# Editing a nanobody against the bacterial UPF0102 protein BWY06_02922

The target, BWY06_02922 (possibly one domain of it): MKRGRLGEELAAGHLMRAGWTLCARNWRAGRAGEIDIIAWDGDILVFVEVKTASTTRYGHPVTWVDARKQAQLAKLAELFVAQEDPVFSAMRFDVITIDAEKKPPAITHLVDAFRPDAAGRAG

The starting binder, a 121-residue nanobody: QVQLQESGGGLEQPGGSLRLSCATSGVISSLKQLGWYRQAPGKQRELVATFTEGDSIVYADFVEGRFTISRDNAKNTVYLQMNGLRPEDTAVYYCHAVLDRGYRRPGEHYWGQGTQVTVSS

The predicted pose of the binder on its target:
């Protein structure tokens, strides 16, 4: 199993142990890109970016999802909503960082890592 | 609608083994999740092991390799083989399924009636 796939499996397990249900993994909107994990936290639809990195020295996990990536994820979420027409109470973007060099691997879950309108402010 | 029926619980000694079974009313492959939770007195229900999409399996950390989940699609049955039982494994074990509702809604949760597992000290 490639390192990136192991990170996604660890993230998925983390979410299910927290009582979430998975909606989709590696959901792709053609050339627009893909969302690593889409999951339900109750009625909240959550889009999750999974990062495998040793980032504790360089800042918070949010600093790794730059404005361009945030805009991409926001657009992918809009495409998912338009295409699949989900019924949700709220929508949220989370980041899960996996430090696979630790034993056991360290999982950091940043809830509400950025807001959907971050891409609009770039203008 | 999914109906779930557990069996196989009982009393065991530390280090012993039990095999739990859960018969389902539907085709297993149509479920988004199918597996086991447990609830000890005074504690919240917690995941033990479950099949997920793509036939992946998730185990809780406390399992530590002692339990193995398996299934028989022809019999619409999921199993939990429990080895190396400890007194802290004492709980009601519930079969649990999540029905796929597509992308539009959260999956719908279904629970069995539970089967008691007791490990003597």
């Amino acid at each position: 199993m490639k390192r990136g796939r192991l990170g996604e499996e660890l993230a998925a397990g983390h979410l299910m142990r927290a009582g979430w249900t998975l909606c989709a993994r590696n959901w792709r909107a053609g050339r627009a890109g893909e969302i690593d994990i889409i999951a339900w936290d109750g009625d909240i639809l959550v889009f999750v970016e999974v990062k495998t990195a040793s980032t504790t020295r360089y800042g918070h996990p949010v600093t790794w999802v730059d404005a361009r990536k945030q805009a991409q994820l926001a657009k992918l979420a809009e495409l998912f909503v338009a295409q699949e027409d989900p019924v949700f109470s709220a929508m949220r973007f989370d980041v899960i960082t996996i430090d696979a060099e630790k034993k056991p691997p360290a999982i950091t879950h940043l809830v509400d890592a950025f807001r959907p309108d971050a891409a609009g402010r770039a203008g | 609608q999914v109906q779930l029926q557990e069996s196989g619980g009982g009393l065991e000694q530390p280090g012993g083994s039990l095999r739990l079974s859960c018969a389902t009313s539907g085709v297993i492959s149509s479920l988004k999740q199918l597996g086991w939770y447990r609830q000890a007195p005074g504690k919240q229900r917690e995941l033990v092991a479950t099949f997920t999409e793509g036939d992946s399996i998730v185990y809780a950390d406390f399992v530590e390799g002692r339990f193995t989940i398996s299934r028989d699609n022809a019999k619409n049955t999921v199993y939990l083989q429990m080895n190396g039982l400890r007194p802290e494994d004492t709980a009601v074990y519930y079969c649990h399924a999540v029905l796929d509702r597509g992308y539009r809604r959260p999956g719908e949760h279904y629970w069995g009636q539970g089967t008691q597992v007791t490990v003597s000290s």

The site combined helices, strands and loops of the target. The nanobody's CDR2 lay against the helix bearing target Gly13 and Met16, and its framework Leu47 rested on target Arg17. CDR3 covered a broader surface: target strand residues Thr21, Cys23 and Trp40, helical Phe80 and Glu84, and the loop containing Asp85 and Val87.

All structures and binding outcomes here were computed, not measured. Numbering is sequential along each chain and follows no antibody scheme. Edits always refer to the binder, and each variant was made from and compared with the baseline, the best design up to that point.

## Variant 1: E53R and Y59L

In CDR2, Glu53 had no consistent partner and Tyr59 only grazed target Arg17. For predicted binding, reversing the first residue's charge and removing the second's ring was very harmful. The variant could not be placed reliably on the target, a loss that the sparse original contacts did not explain. The starting design remained the baseline.

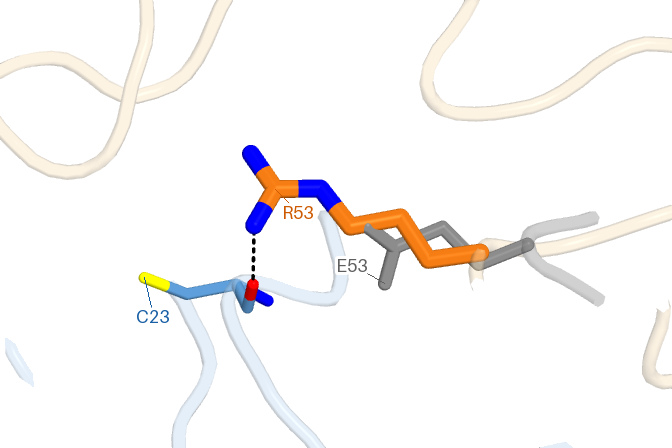
E53R is shown with target Cys23, with the old side chain in gray, the new one in orange and the target in blue. These views use one predicted model apiece and draw its polar contacts as dashes; the discussion ignores those that don't recur across predictions.

## Variant 2: Y103F and G107N

In CDR3, Tyr103 lay against target Cys23, Ala24, Trp27, Phe80 and Glu84, while Gly107 brushed target Thr21 and Trp40. With both edits in place, the target was predicted to be engaged far less well than by the baseline. No dependable pose emerged. Losing the polar tip at position 103 or the backbone freedom of glycine could have been responsible.

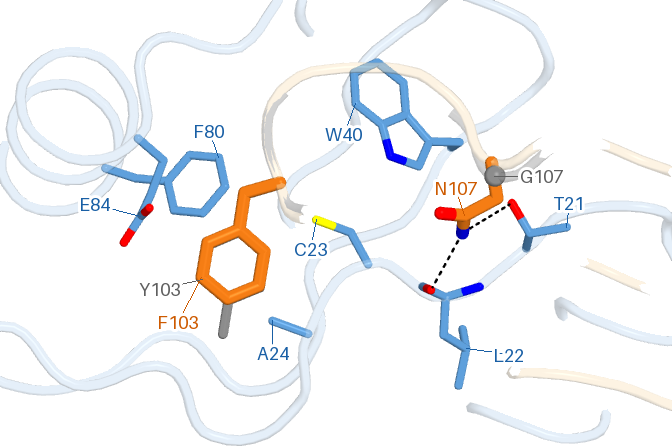
Y103F and G107N are shown with target Thr21, Cys23, Trp40, Phe80 and Glu84.

## Variant 3: Y59R and R104L

Binder Tyr59 was peripheral, but Arg104 in CDR3 formed a salt bridge with target Asp85 and hydrogen-bonded to its backbone. Its own backbone paired with that of target Val87. Were the binder to take on these edits, the expected result would be a large loss of binding. The bound arrangement became uncertain. Leucine can keep a backbone hydrogen bond but cannot pair with aspartate, making the lost charge a plausible cause.

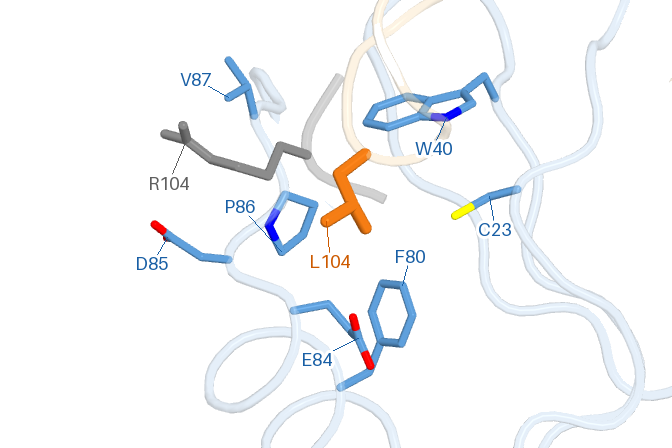
R104L is shown with target Glu84, Asp85, Pro86 and Val87.

## Variant 4: S56H and Y103N

Ser56 in CDR2 just reached target Glu9, and binder Tyr103 covered the patch around target Cys23 and Phe80. Relative to the baseline, these edits were likely very detrimental to binding. New contacts could not be assigned. Asparagine may have been too short to span the patch, although the histidine could also have contributed.

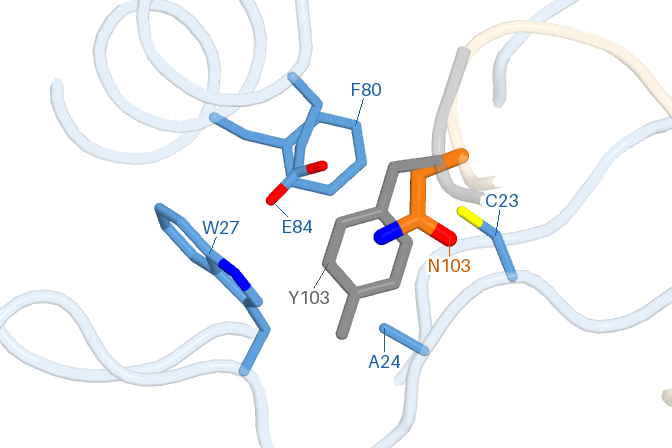
Y103N is shown with target Cys23, Ala24, Trp27, Phe80 and Glu84.

## Variant 5: P106F and G107Y

Binder Pro106 sat against target Trp40, which the neighboring Gly107 touched lightly. Modeling suggested that, with aromatic residues at both positions, the binder lost much of its affinity. It had no well-defined position on the target. Proline and glycine often set the shape of a turn, so two bulky replacements may have distorted CDR3.

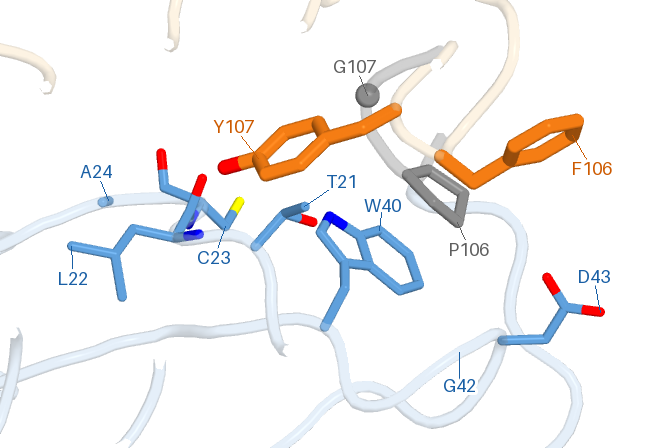
P106F and G107Y are overlaid on the baseline pose, with target Thr21, Trp40, Gly42 and Asp43.

## Variant 6: S56N and V98M

Binder Ser56 had only glancing contact with target Glu9, whereas Val98, early in CDR3, leaned on target Thr21. In this variant, the computed interaction was greatly weakened, and no trustworthy complex resulted. A long, flexible methionine may have fitted poorly where compact valine sat, but its effect could not be separated from that of S56N.

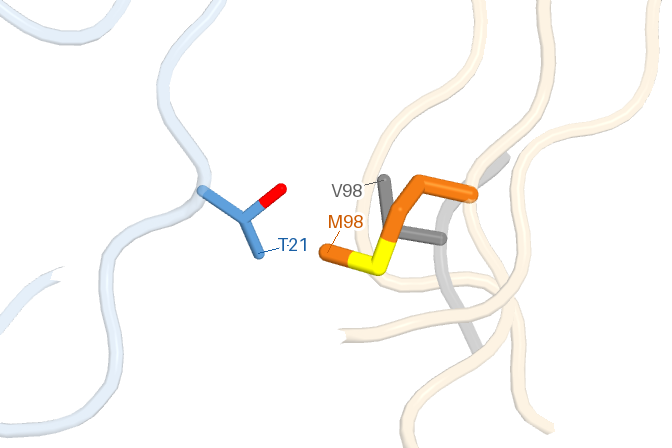
V98M is shown with target Thr21.

## Variant 7: Y103F and P106M

These edits removed the hydroxyl of binder Tyr103, beside target Phe80 and Glu84, and the proline ring that met target Trp40. For modeled binding, the pair was severely damaging, leaving the interface unresolved. Both replacements were hydrophobic, which suggested that nonpolar character alone was not enough in this part of CDR3.

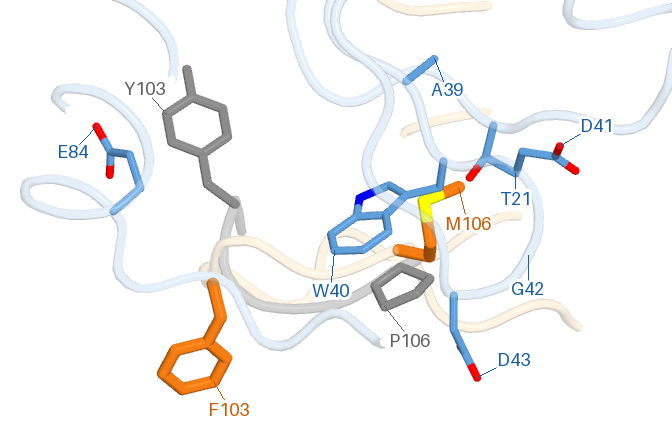
Y103F and P106M are overlaid on the baseline pose, with target Thr21, Trp40 and Glu84.

## Variant 8: Y103L and R104L

Binder Tyr103 and Arg104 together reached from target Cys23 to the acidic pair Glu84 and Asp85. With leucine at both positions, predicted engagement was far poorer than for the baseline. No credible pose was found. The leucines offered nothing polar to the target's carboxylates, a possible reason for the loss.

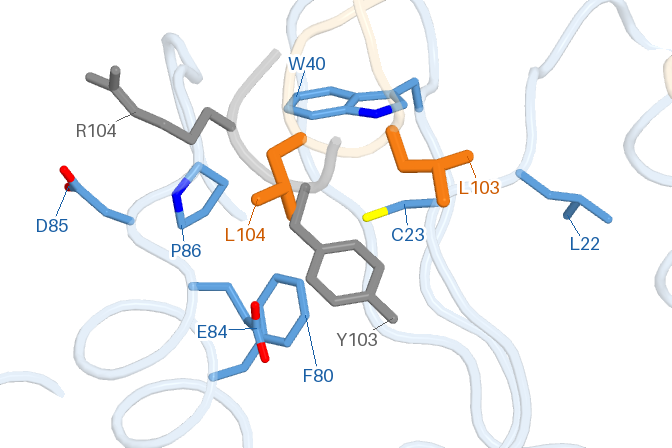
Y103L and R104L are shown with target Cys23, Phe80, Glu84 and Asp85.

## Variant 9: Q33L and T52W

Gln33 in CDR1 skimmed target Met16, Trp20, Thr21 and Leu22, and Thr52 in CDR2 rested on that same methionine. Adopting both edits would be expected to cost a great deal of binding. The nanobody's placement became unreliable. Tryptophan's fused rings may have fitted badly, or the glutamine amide may have mattered more than its light contacts implied.

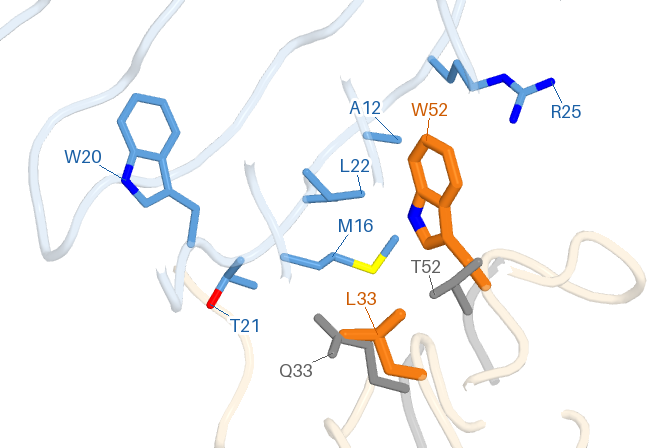
Q33L and T52W are shown with target Met16, Trp20, Thr21 and Leu22.

## Variant 10: K32M and R104D

Lys32 in CDR1 hydrogen-bonded to the backbone of target Leu22, and binder Arg104 paired with target Asp85. Replacing both was predicted to be strongly detrimental, and no new contacts could be trusted. The simplest inference was repulsion, since R104D put a negative charge where the target already presented Glu84 and Asp85. The baseline was still the starting design.

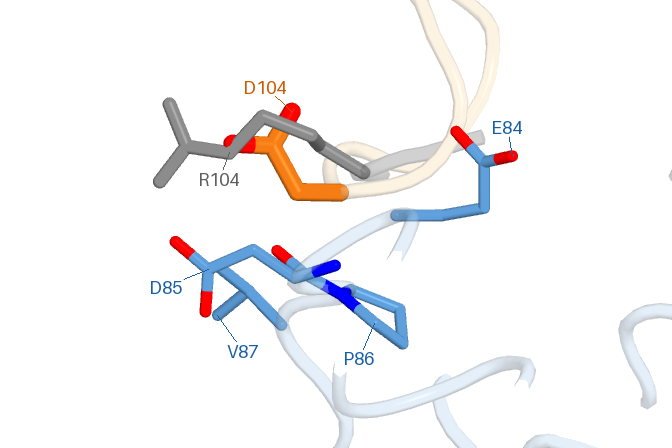
R104D is overlaid on the baseline pose, with target Glu84, Asp85, Pro86 and Val87.

## Variant 11: S56R and R105Y

Binder Ser56 scarcely reached target Glu9, and Arg105 in CDR3 lay along target Val87. Modeling suggested that, upon these edits, the binder gained affinity, and both were carried into a new baseline.

Binder Arg56 formed a salt bridge with target Glu9 and also lay against target Arg25, despite their like charges. Binder Tyr105 kept the contact with target Val87, and the backbone of binder Gly107 gained a hydrogen bond to target Thr21. A long cation probably suited the glutamate better than serine, and a ring may have suited the nonpolar valine. Neither edit could be credited alone.

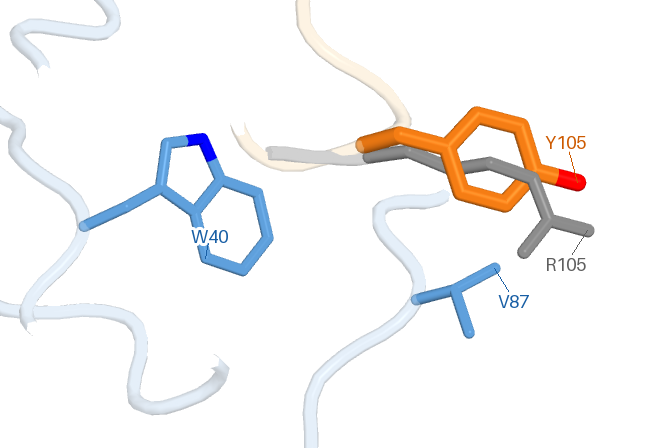
R105Y is shown with target Trp40 and Val87.

## Variant 12: K32E, Y103I and R104N

In the new baseline, binder Lys32 still bonded to the backbone of target Leu22. Binder Tyr103 touched target Cys23, Ala24, Phe80 and Glu84, and Arg104 held target Asp85 and Val87. In the triple variant, the predicted interaction was weakened, so the edits were dropped.

Binder Glu32 kept the backbone bond, and Ile103 kept its neighbors except target Ala24. Binder Asn104 still paired with target Val87 and hydrogen-bonded to the backbone of target Glu84 and Asp85. The salt bridge was gone, however, and these neutral bonds may not have made up for it.

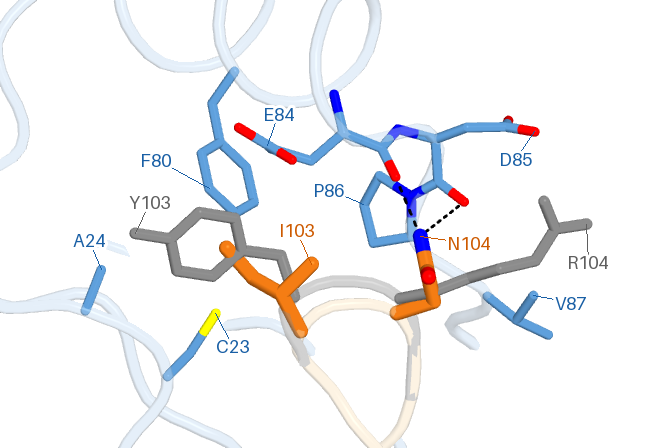
Y103I and R104N are shown with target Cys23, Phe80, Glu84, Asp85 and Val87.

## Variant 13: Y59F and R104L

Binder Tyr59 lightly touched target Arg17, while Arg104 supplied the countercharge to target Asp85. For computed binding, these edits were very harmful, and the pose became indeterminate. Because Y59F removed only a peripheral hydroxyl, the missing arginine was the likelier cause.

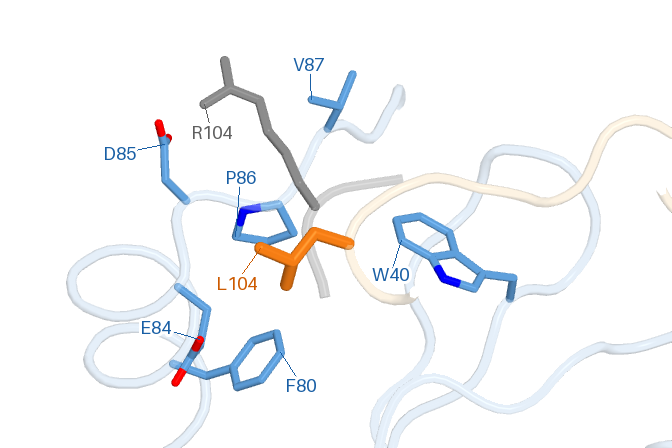
R104L is shown with target Trp40, Glu84, Asp85 and Val87.

## Variant 14: T52D, Y103H and Y105N

Binder Thr52, Tyr103 and Tyr105 covered target Met16, the Cys23 and Phe80 patch, and Val87, respectively. With these edits in place, the modeled binder engaged the target much more weakly than the baseline did. No clear binding mode remained. Each edit brought a more polar group to a largely nonpolar surface, where shedding its water would probably be costly.

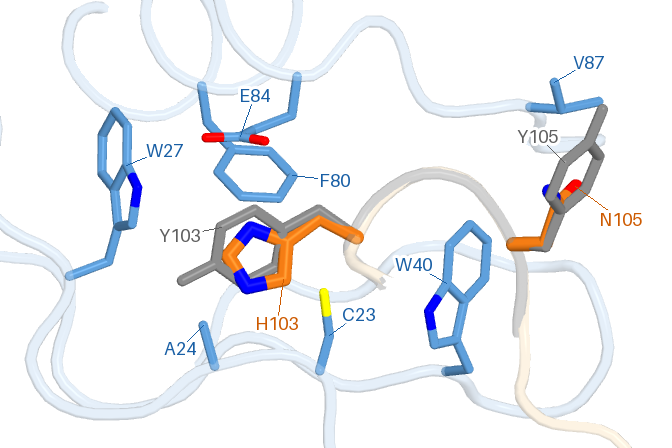
Y103H and Y105N are shown with target Cys23, Trp40, Phe80, Glu84 and Val87.

## Variant 15: Q33Y, Y103F and R104T

Binder Gln33 now rested on target Met16, with Tyr103 beside target Phe80 and Glu84, and Arg104 paired with target Asp85. Were the binder to accept all three edits, the predicted result would be a steep loss of binding. The complex was too uncertain to interpret. Threonine could not have maintained the salt bridge, though either accompanying edit may have added to the damage.

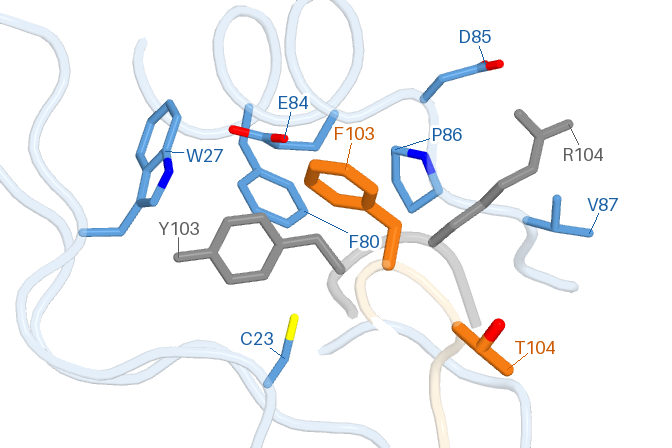
Y103F and R104T are overlaid on the baseline pose, with target Cys23, Phe80, Glu84 and Asp85.

## Variant 16: Y103N and Y105G

The binder's Tyr103 and Tyr105 flanked Arg104, one against target Cys23 and Phe80 and the other against target Val87. Shortening both was likely highly detrimental to binding relative to the baseline. No convincing pose was obtained. The edits presumably removed useful packing surface, and glycine may also have loosened the loop.

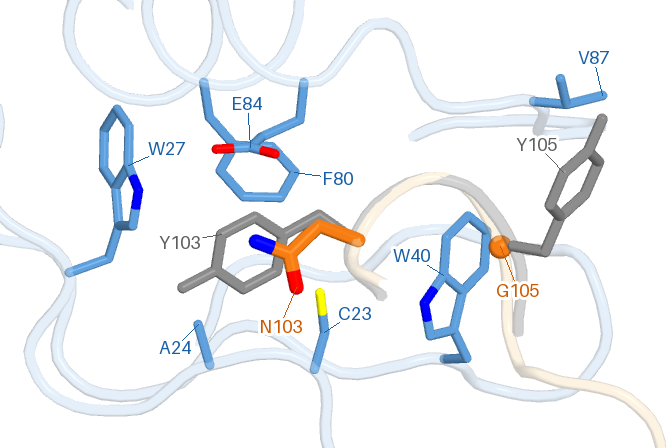
Y103N and Y105G are shown with target Cys23, Trp40, Phe80 and Val87.

## Variant 17: K32L and Y103K

Binder Lys32 hydrogen-bonded to the backbone of target Leu22, and Tyr103 contacted target Cys23, Ala24, Phe80 and Glu84. In this variant, the predicted interaction was strengthened, and both edits joined the baseline.

Binder Leu32 gave up the hydrogen bond and only brushed target Leu22, while Lys103 lay against target Cys23, Phe80 and Glu84. Neither that bond nor a ring at position 103 therefore appeared essential. Lysine may have covered the nonpolar patch with its methylene chain while bringing positive charge toward the acidic residues. No salt bridge was seen for it, however, and K32L could have contributed to the gain.

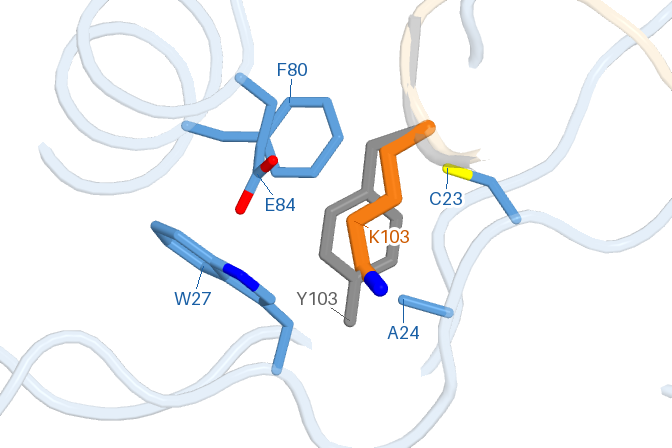
Y103K is shown with target Cys23, Ala24, Trp27, Phe80 and Glu84.

## Variant 18: T52Y, R56K and Y59F

In CDR2, Thr52 touched target Met16, Arg56 bridged to target Glu9 while pressing on target Arg25, and Tyr59 by now had no persistent contact. Modeling suggested that the binder gained affinity upon these edits, and all three were kept.

Binder Tyr52 stayed on target Met16 and added a hydrogen bond to target Glu9. Binder Lys56 lay against that glutamate and kept the salt bridge, remaining near target Arg25 without resting on it. Binder Phe59 made a backbone hydrogen bond to target Arg17. Elsewhere, binder Val58 regained contact with target Gly13, binder Glu53 came close to the like-charged target Glu9, and binder His109 lost a hydrogen bond to the backbone of target Gly19. A closer fit along the helix probably outweighed these costs, although each edit's share was unknown.

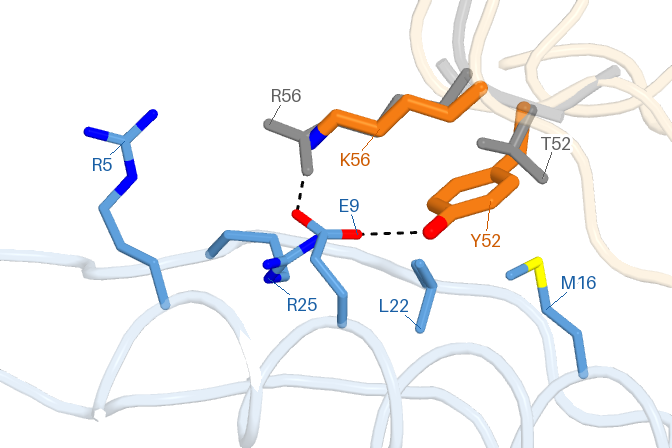
T52Y and R56K are shown with target Arg5, Glu9, Met16, Leu22 and Arg25.

## The final design

The best design overall was variant 18: QVQLQESGGGLEQPGGSLRLSCATSGVISSLLQLGWYRQAPGKQRELVATFYEGDKIVFADFVEGRFTISRDNAKNTVYLQMNGLRPEDTAVYYCHAVLDRGKRYPGEHYWGQGTQVTVSS

It differed from the start by K32L, T52Y, S56K, Y59F, Y103K and R105Y. It was predicted to bind far better than the starting design, and its interface was modeled with confidence.

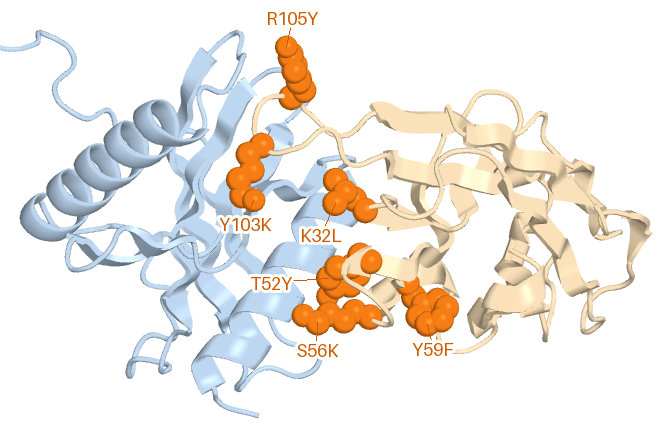
The whole final complex is shown with the target in pale blue, the binder in pale orange and the side chains that differ from the start as orange spheres.

## What this target wants from a binder

In CDR3, the predictions favored positive charge toward target Glu84 and Asp85, together with coverage of the nonpolar surface nearby. Binder Arg104 was the clearest case: every variant that replaced it fared worse, although always alongside other edits. Position 103 was best served by a long side chain with a polar or positive end, lysine or tyrosine, over target Cys23 and Phe80. The favored loop also placed Tyr105 on target Val87, Pro106 on target Trp40, and the small Val98 and Gly107 at target Thr21.

In CDR2, the predictions favored lysine or arginine at position 56 to pair with target Glu9, and a tyrosine at 52 able to reach both that glutamate and target Met16. Binder Gln33, Leu47, Val58 and the backbone of Phe59 completed the contact with the helix, while binder Glu53 paired with target Arg25.

The predictions argued against neutral or acidic residues at binder position 104, short or purely hydrophobic ones at 103, small ones at 105, and larger replacements for Pro106 and Gly107. Because every variant combined edits, these preferences remained inferences about individual positions.